The surface this binder covers is a patchwork of helices and loops, with leucines, cysteines and a tyrosine set among charged side chains. It belongs to an XRE family transcriptional regulator from Eubacteriales, and the binder is a nanobody. Every structure and outcome here is predicted by computation, and none has been tested at the bench.

The target sequence is: MPIRYKVNIIAALKEAGYSTYKLRKEKLLGEATLQKFRNEELVSWDNIATVCQLLCCQPGDLMEYIPEQPHPQEGV

The starting nanobody is: QVQLAESGGGLVQPGGSLRLSCSASGGDISKSLLGWYRQAPGKQRELVASITDEDTLYTNYADSVKGRFTISRDNVEKRVYLEMNNLKPEDTAVYYCNALRRLVNYWGQGTQVTVSS

Here is the predicted structure of the unmutated complex.
């Protein structure tokens, strides 16, 4: 079941004053996690909670469930 | 729907102090990231300070103002403050109040701070 980010997490954090340098320096998010965000890969729930804390938002502001398209045998 | 209004700007001598205030109306800011940004002529707007919601109160300061400026919030009165001490000419800018709620930014109109002899 595809869970997808609906925002660019790195860009949102940077706009809120959290450069990737600052995030690592303050031990908020590690480089492996930052690379996963850049690649739009899933991260741990702890990492999602950190982003939510810094941006004062909820997981649903960051991601959404996108149902798969119907199988080809279902129609045109 | 959140509306922000800054006050407390003005002209001050180097080494002086100012307290900026920002009032919010039209919504609850208790769950918002609140912040102060500034923009000097010919420069891009930069974060000065931010503070997370009332449950965490995590603060973030630009390196250039750390130790001199203090952000605080009052969720009952729907205000955010920036206490500015030991002001320097390089602090001269338009200061903007900001609220981020559900990844939507709300901005005030800005207040001028001028630090000059």
């Amino acid at each position: 079941m595809p869970i997808r980010y609906k925002v660019n997490i790195i860009a949102a954090l940077k706009e809120a004053g959290y450069s990737t340098y600052k995030l690592r320096k303050e031990k908020l998010l590690g480089e492996a996690t930052l690379q996963k965000f850049r690649n739009e890969e899933l991260v741990s729930w702890d990492n999602i909670a950190t982003v939510c804390q810094l941006l004062c938002c909820q997981p649903g502001d960051l991601m959404e469930y996108i149902p798969e398209q119907p199988h080809p045998q279902e129609g045109v | 729907q959140v509306q922000l209004a800054e006050s407390g700007g003005g002209l001050v001598q180097p080494g002086g102090s100012l307290r900026l205030s920002c009032s919010a109306s039209g919504g609850d800011i208790s769950k918002s990231l609140l912040g102060w940004y500034r923009q000097a002529p010919g420069k891009q707007r930069e974060l000065v300070a931010s503070i997370t919601d009332e449950d965490t109160l995590y603060t973030n300061y630009a390196d250039s103002v750390k130790g001199r400026f203090t952000i605080s919030r009052d969720n009952v009165e729907k205000r955010v403050y920036l206490e500015m001490n030991n002001l320097k000419p390089e602090d001269t800018a338009v200061y903007y109040c900001n609220a981020l709620r559900r990844l939507v930014n709300y901005w005030g109109q800005g207040t001028q701070v001028t630090v000059s002899s």

Numbering runs sequentially along each chain, without an antibody scheme. Mutations are always in the binder, and each mutant is built on and compared with the best design so far, the incumbent.

At the outset, the binder's CDR1 Leu33 and CDR2 Thr52 rest against target Cys56, while CDR2 Tyr58 lies on target Tyr18, Leu28 and Leu54. CDR3 reaches target Asp61 and its neighbours, and the framework meets the target from Glu15 to Lys22.

Does S32N+T56V favour or disfavour binding? It is predicted to disfavour it. In CDR1, Asn32 only grazes target Cys56, as serine did. In CDR2, valine resembles threonine in shape but lacks its hydroxyl, and the packing on target Gln53 disappears. Binder Leu103 also loses touch with target Cys57. These losses may explain the decline.

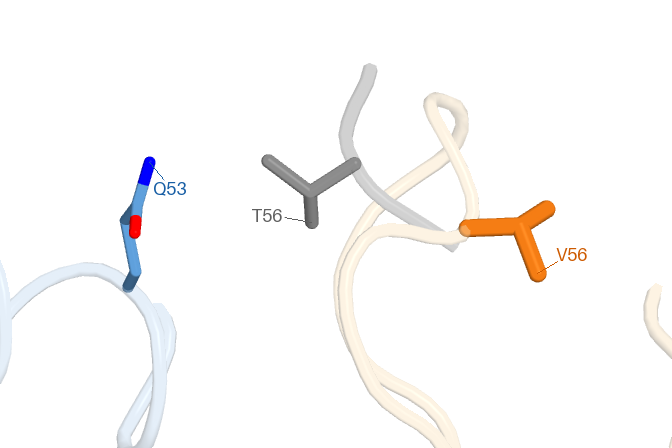
T56V beside target Gln53, with the old side chain in gray, the new one in orange and the target in blue. Dashes in these pictures mark polar contacts in a single prediction; a bond that most other predictions lack is treated as absent in the text.

True or false: with L33F+Y58S, the binder holds the target less well than the incumbent? True, much less well by prediction, and no reliable pose emerges. Phenylalanine puts a bulky ring where leucine met target Cys56. Serine gives up the ring that covered target Tyr18, Leu28 and Leu54, and is probably too short for tyrosine's hydrogen bond to target Glu26. Either could be responsible.

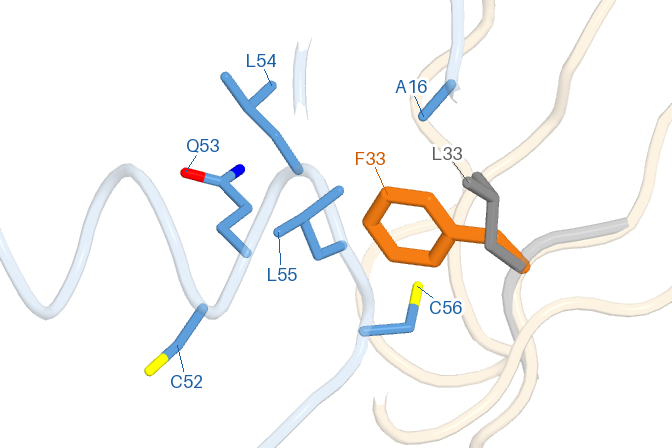
L33F laid onto the earlier pose, near target Ala16 and Cys52 through Cys56.

Would ordering S32R+T52P give us a better binder? No, the prediction is a far worse one, with no dependable placement on the target. Arginine brings length and charge where a small serine brushed target Cys56. Proline replaces the threonine packed on that same cysteine, and may distort the CDR2 backbone.

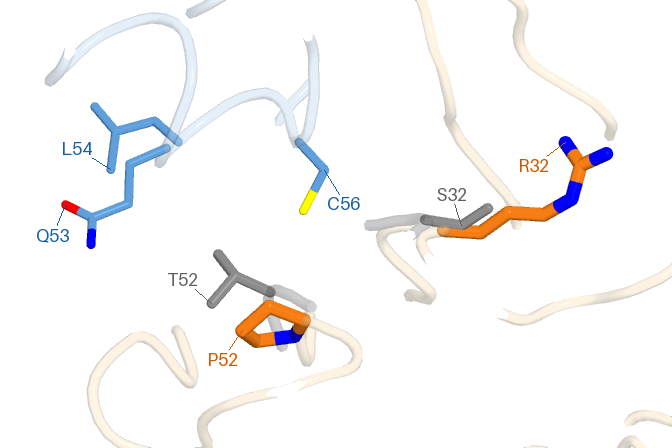
T52P and S32R with target Gln53, Leu54 and Cys56.

Is S32A+D55E affinity-enhancing, affinity-reducing or affinity-neutral? It is predicted to be enhancing, and becomes the incumbent. Binder Ala32 skims target Cys56 just as serine did, and neither aspartate nor glutamate at CDR2 position 55 keeps hold of the target. The contacts do not explain this gain.

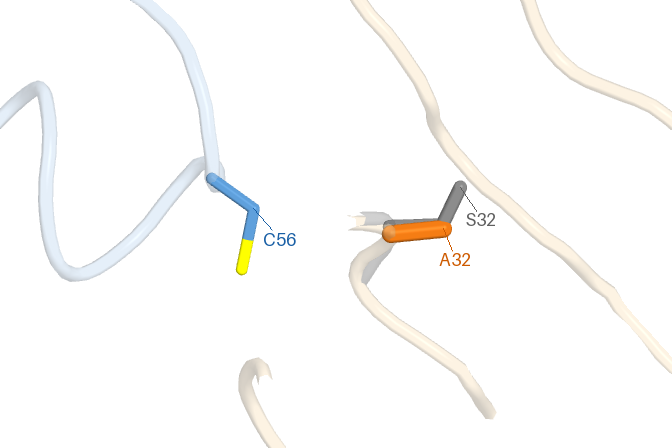
S32A next to target Cys56.

Does L33N+L103I help or hinder binding? In the model it hinders it greatly. Binder Asn33 still meets target Cys56 and adds hydrogen bonds to the backbone of target Gln53 and Leu54. In CDR3, Ile103 keeps leucine's packing on target Val7, Leu55, Cys57 and Asp61 and gains a backbone hydrogen bond to Leu55. New framework salt bridges form too.

However, binder Thr52 leaves target Cys56, and binder Tyr58 loses its bond to target Glu26. Polar groups must shed water to pair up, so perhaps the new bonds do not repay what is lost.

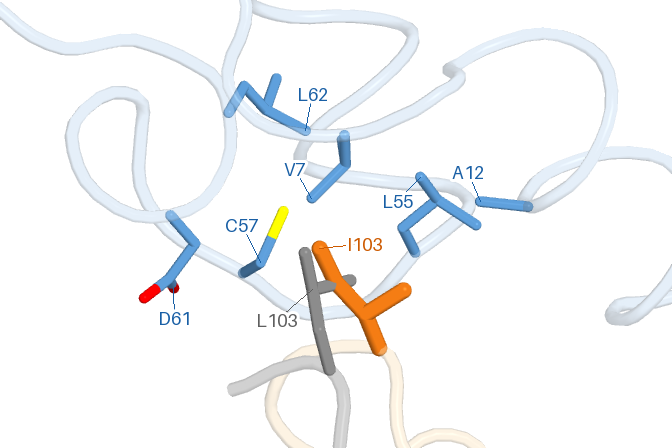
L103I among target Val7, Leu55, Cys57, Asp61 and Leu62.

True or false: S50N+R102H weakens binding? False; predicted binding improves, and this mutant takes over as incumbent. In CDR2, Ser50 hardly reached target Ala16, whereas the longer asparagine hydrogen-bonds to its backbone. In CDR3, His102 trades arginine's salt bridge with target Asp61 for a hydrogen bond and still packs there. Binder Leu33 now also reaches target Leu55, and binder Arg101 bonds to the backbone of target Cys56. A closer overall fit seems likely, though neither mutation can claim it alone.

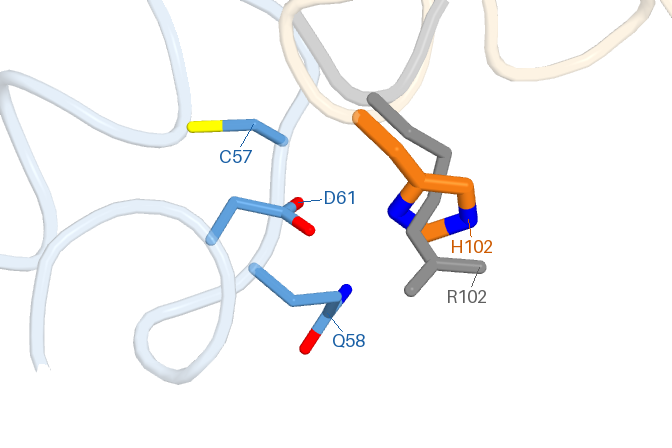
R102H with target Cys57, Gln58 and Asp61.

Would D53S+Y58R be a better binder to order? Yes, as computed, and it is the new incumbent. Binder Arg58 gives up tyrosine's packing on target Tyr18 and Leu54, but lies against target Leu28 and turns the hydrogen bond with target Glu26 into a salt bridge. A long chain with a positive tip plausibly suits a leucine beside an acid. Ser53, also in CDR2, only grazes target Cys56 as aspartate did, although removing that negative charge may contribute.

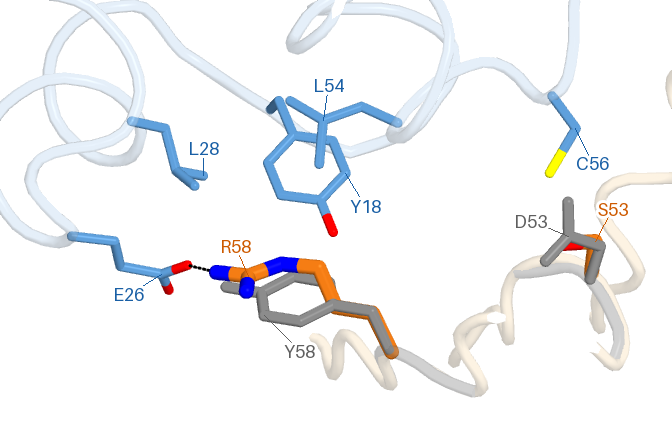
Y58R and D53S with target Tyr18, Glu26, Leu28, Leu54 and Cys56.

How should we categorise R101N+L103Q? As strongly affinity-reducing in the prediction, which finds no convincing pose. Binder Arg101 had bonded to the backbone of target Cys56, and Leu103 had nestled against target Val7, Leu55 and Cys57. Glutamine offers that greasy patch a polar amide, a likely mismatch, but shortening residue 101 may cost something too.

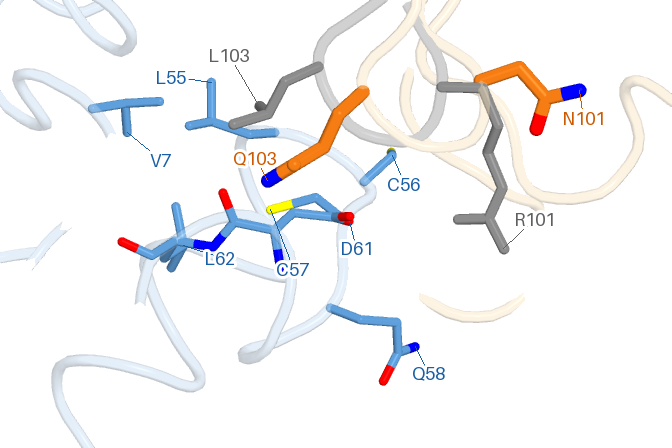
L103Q and R101N laid onto the earlier pose, with target Val7, Leu55 through Gln58, Asp61 and Leu62.

Does A32S+L100I favour or disfavour binding? The model says it disfavours it. Binder position 32 keeps its faint touch on target Cys56, while Ile100 in CDR3 loses leucine's slight contact with target Leu55 and Cys56. Together with the earlier gain from S32A+D55E, this hints that alanine suits position 32 better than serine, but both comparisons include another mutation.

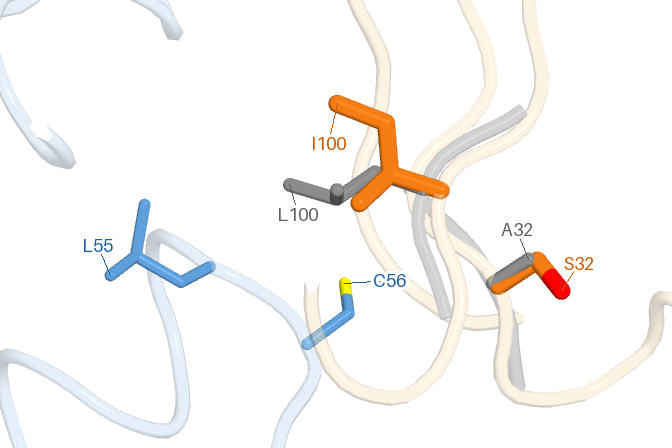
A32S and L100I near target Leu55 and Cys56.

True or false: L33I+S53G binds less well than the incumbent? True, with a large predicted drop and no trustworthy pose. Isoleucine is as hydrophobic as leucine but branches nearer the backbone, which may spoil the fit on target Leu55 and Cys56. Glycine removes a serine that scarcely met that cysteine, yet could make CDR2 floppier.

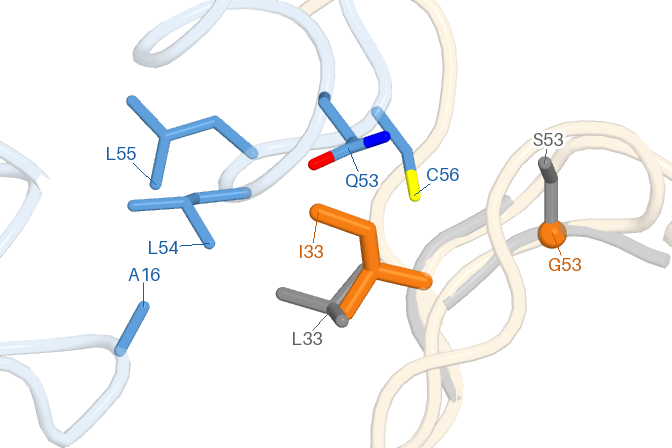
L33I and S53G laid onto the earlier pose, with target Ala16 and Gln53 through Cys56.

Would ordering N50V+L103Y get us something better? No, we should expect a far worse binder, one the model cannot place with confidence. Valine's side chain cannot make asparagine's hydrogen bond to the backbone of target Ala16. Tyrosine may also be too large for the space leucine fills among target Val7, Leu55, Cys57 and Asp61.

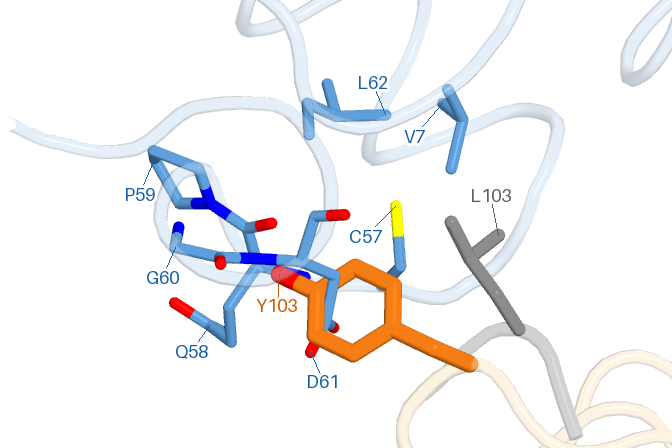
L103Y laid onto the earlier pose, with target Val7 and Cys57 through Leu62.

Is S53Y+T56Y enhancing, reducing or neutral? Its predicted effect on affinity is about neutral, so the incumbent stays. Binder Tyr53 packs on target Cys56, which serine only brushed, and binder Tyr56 takes over threonine's contact with target Gln53. Binder Arg101 loses its bond to the target backbone, perhaps cancelling any benefit. This part of CDR2 appears to have room for large rings.

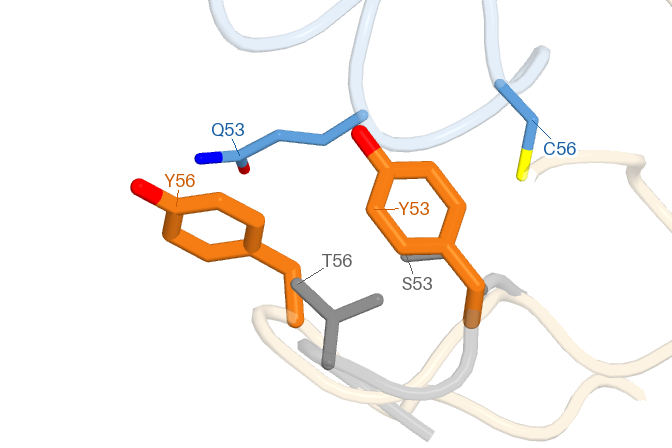
T56Y and S53Y against target Gln53 and Cys56.

Does L57R+H102R favour or disfavour binding? By prediction it does neither, and is not kept. CDR2 position 57 has no lasting target contact with either side chain. Binder Arg102 restores the salt bridge to target Asp61, while contacts fade between binder Leu33 and target Leu55, binder Thr56 and target Gln53, and binder Arg101 and target Cys56. Arginine and histidine both seem workable partners for the aspartate.

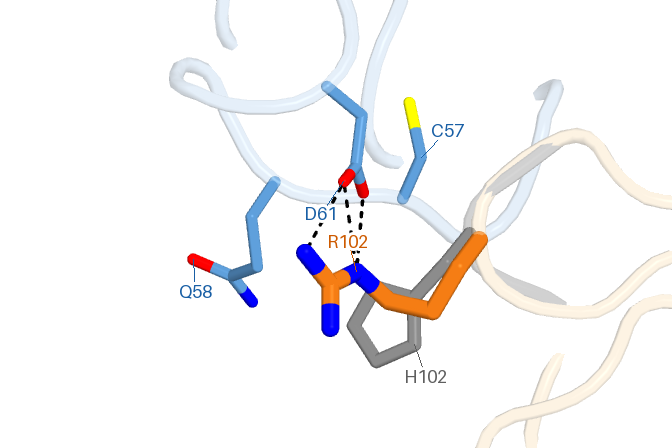
H102R with target Cys57, Gln58 and Asp61.

True or false: T56G+H102N loosens the binder's grip? True, and the computed loss is large. Binder Gly56 has no side chain to lay on target Gln53, and Asn102 fails to keep histidine's hold on target Asp61. The pose shifts, with binder Arg58 leaving target Leu28 and hydrogen bonds from binder Tyr61 and Arg101 breaking. The replaced side chains may have helped hold the nanobody in position.

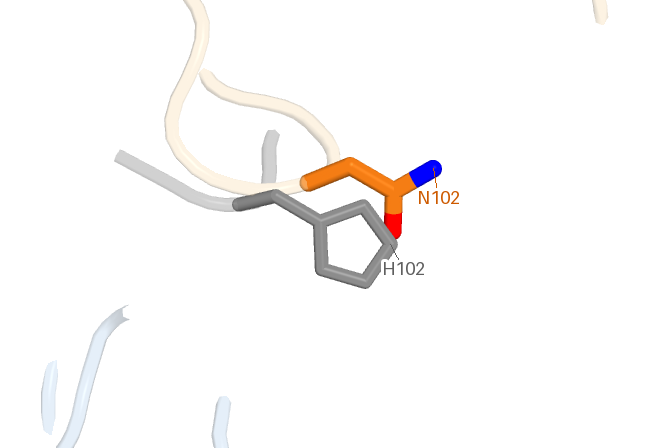
H102N with the old binder laid onto the new pose, and no target residue near enough to draw.

Would A32P+R58H be an upgrade worth ordering? No, it is modelled as far worse. Binder His58, shorter than arginine and mostly uncharged, keeps neither the salt bridge to target Glu26 nor the packing on target Leu28. Proline at 32 loses the faint touch on target Cys56 and may bend CDR1. The nanobody settles differently, and its Thr56 and Arg101 also let go.

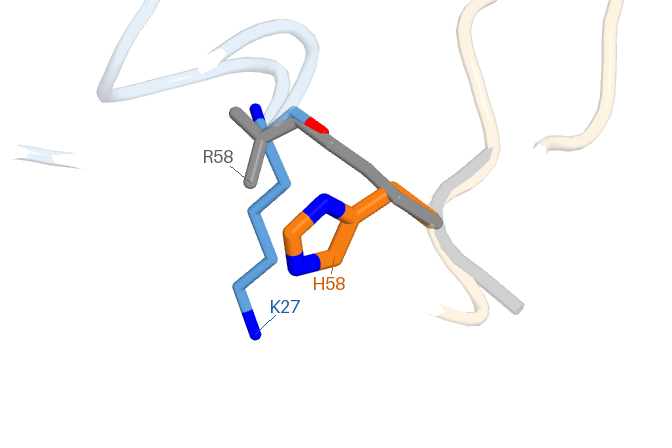
R58H near target Lys27, with the old binder laid onto the new pose.

Which category fits A32W+L33P? Sharply affinity-reducing, according to a prediction that yields no credible pose. Tryptophan puts great bulk where alanine just skimmed target Cys56. Proline removes the leucine that covered target Leu55 and Cys56 and constrains the backbone, so crowding, lost packing and distortion of CDR1 are all possible causes.

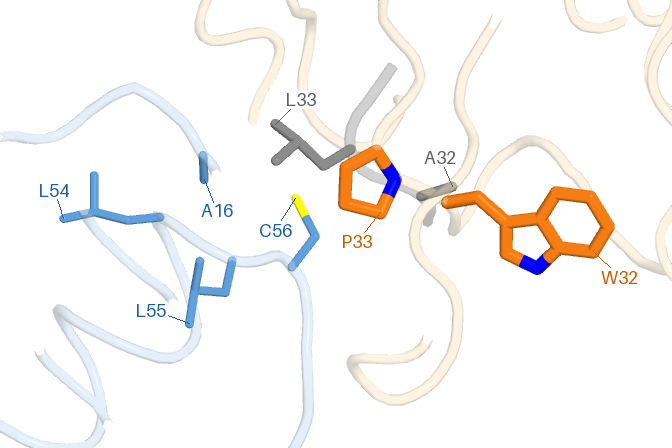
L33P and A32W with target Ala16, Leu54, Leu55 and Cys56.

Does L33V+T52N favour or disfavour binding? It is expected to disfavour it. The shorter Val33 keeps target Cys56 but no longer reaches target Leu55. Binder Asn52 swaps threonine's packing on that cysteine for hydrogen bonds to the backbone of target Gln53 and Leu54. Binder Arg58 and His102 gain contacts, and binder Lys66 moves away from the like charge of target Lys22. However, framework Asn60 and Tyr61 lose hydrogen bonds to target Gly17 and Lys22 respectively. As with Asn33, new bonds to this stretch of backbone do not seem to outweigh the losses.

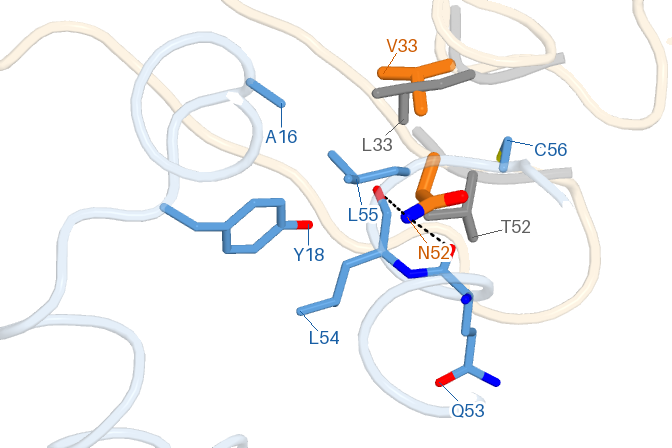
L33V and T52N with target Ala16, Tyr18 and Gln53 through Cys56.

The best design overall carries S32A+S50N+D53S+D55E+Y58R+R102H. It is predicted to bind far better than the starting nanobody, with a confidently modelled interface.

Its sequence is: QVQLAESGGGLVQPGGSLRLSCSASGGDISKALLGWYRQAPGKQRELVANITSEETLRTNYADSVKGRFTISRDNVEKRVYLEMNNLKPEDTAVYYCNALRHLVNYWGQGTQVTVSS

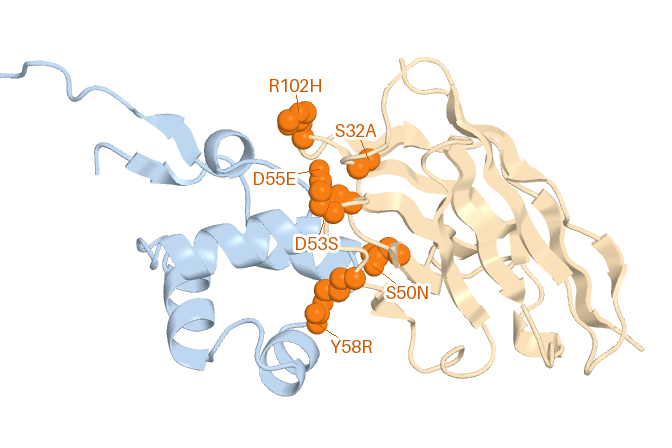
The final complex, with the target in pale blue, the binder in pale orange and the side chains that differ from the start as orange spheres.

So what does this target want from a binder? Since the mutations came in pairs, each preference is an inference. The predictions favour leucine at binder positions 33 and 103, covering the hydrophobic surface of target Val7, Leu55, Cys56 and Cys57. Every mutant replacing either leucine does worse, even with isoleucine. Around them, they favour Thr52 packed on target Cys56, a small alanine at 32, and threonine or tyrosine at 56 against target Gln53.

For polar partners, the predictions favour arginine at binder position 58 for target Glu26, histidine or arginine at 102 for target Asp61, and Asn50 and Arg101 for the target backbone. Framework Tyr37, Asn60 and Tyr61, never mutated here, hold target Glu15, Gly17, Tyr18 and Lys22. Binder positions 53, 55 and 57 look more forgiving. The predictions argue against prolines at binder positions 32, 33 and 52, bulky residues at 32, shorter side chains at 58 and 102, and trading snug packing for extra hydrogen bonds.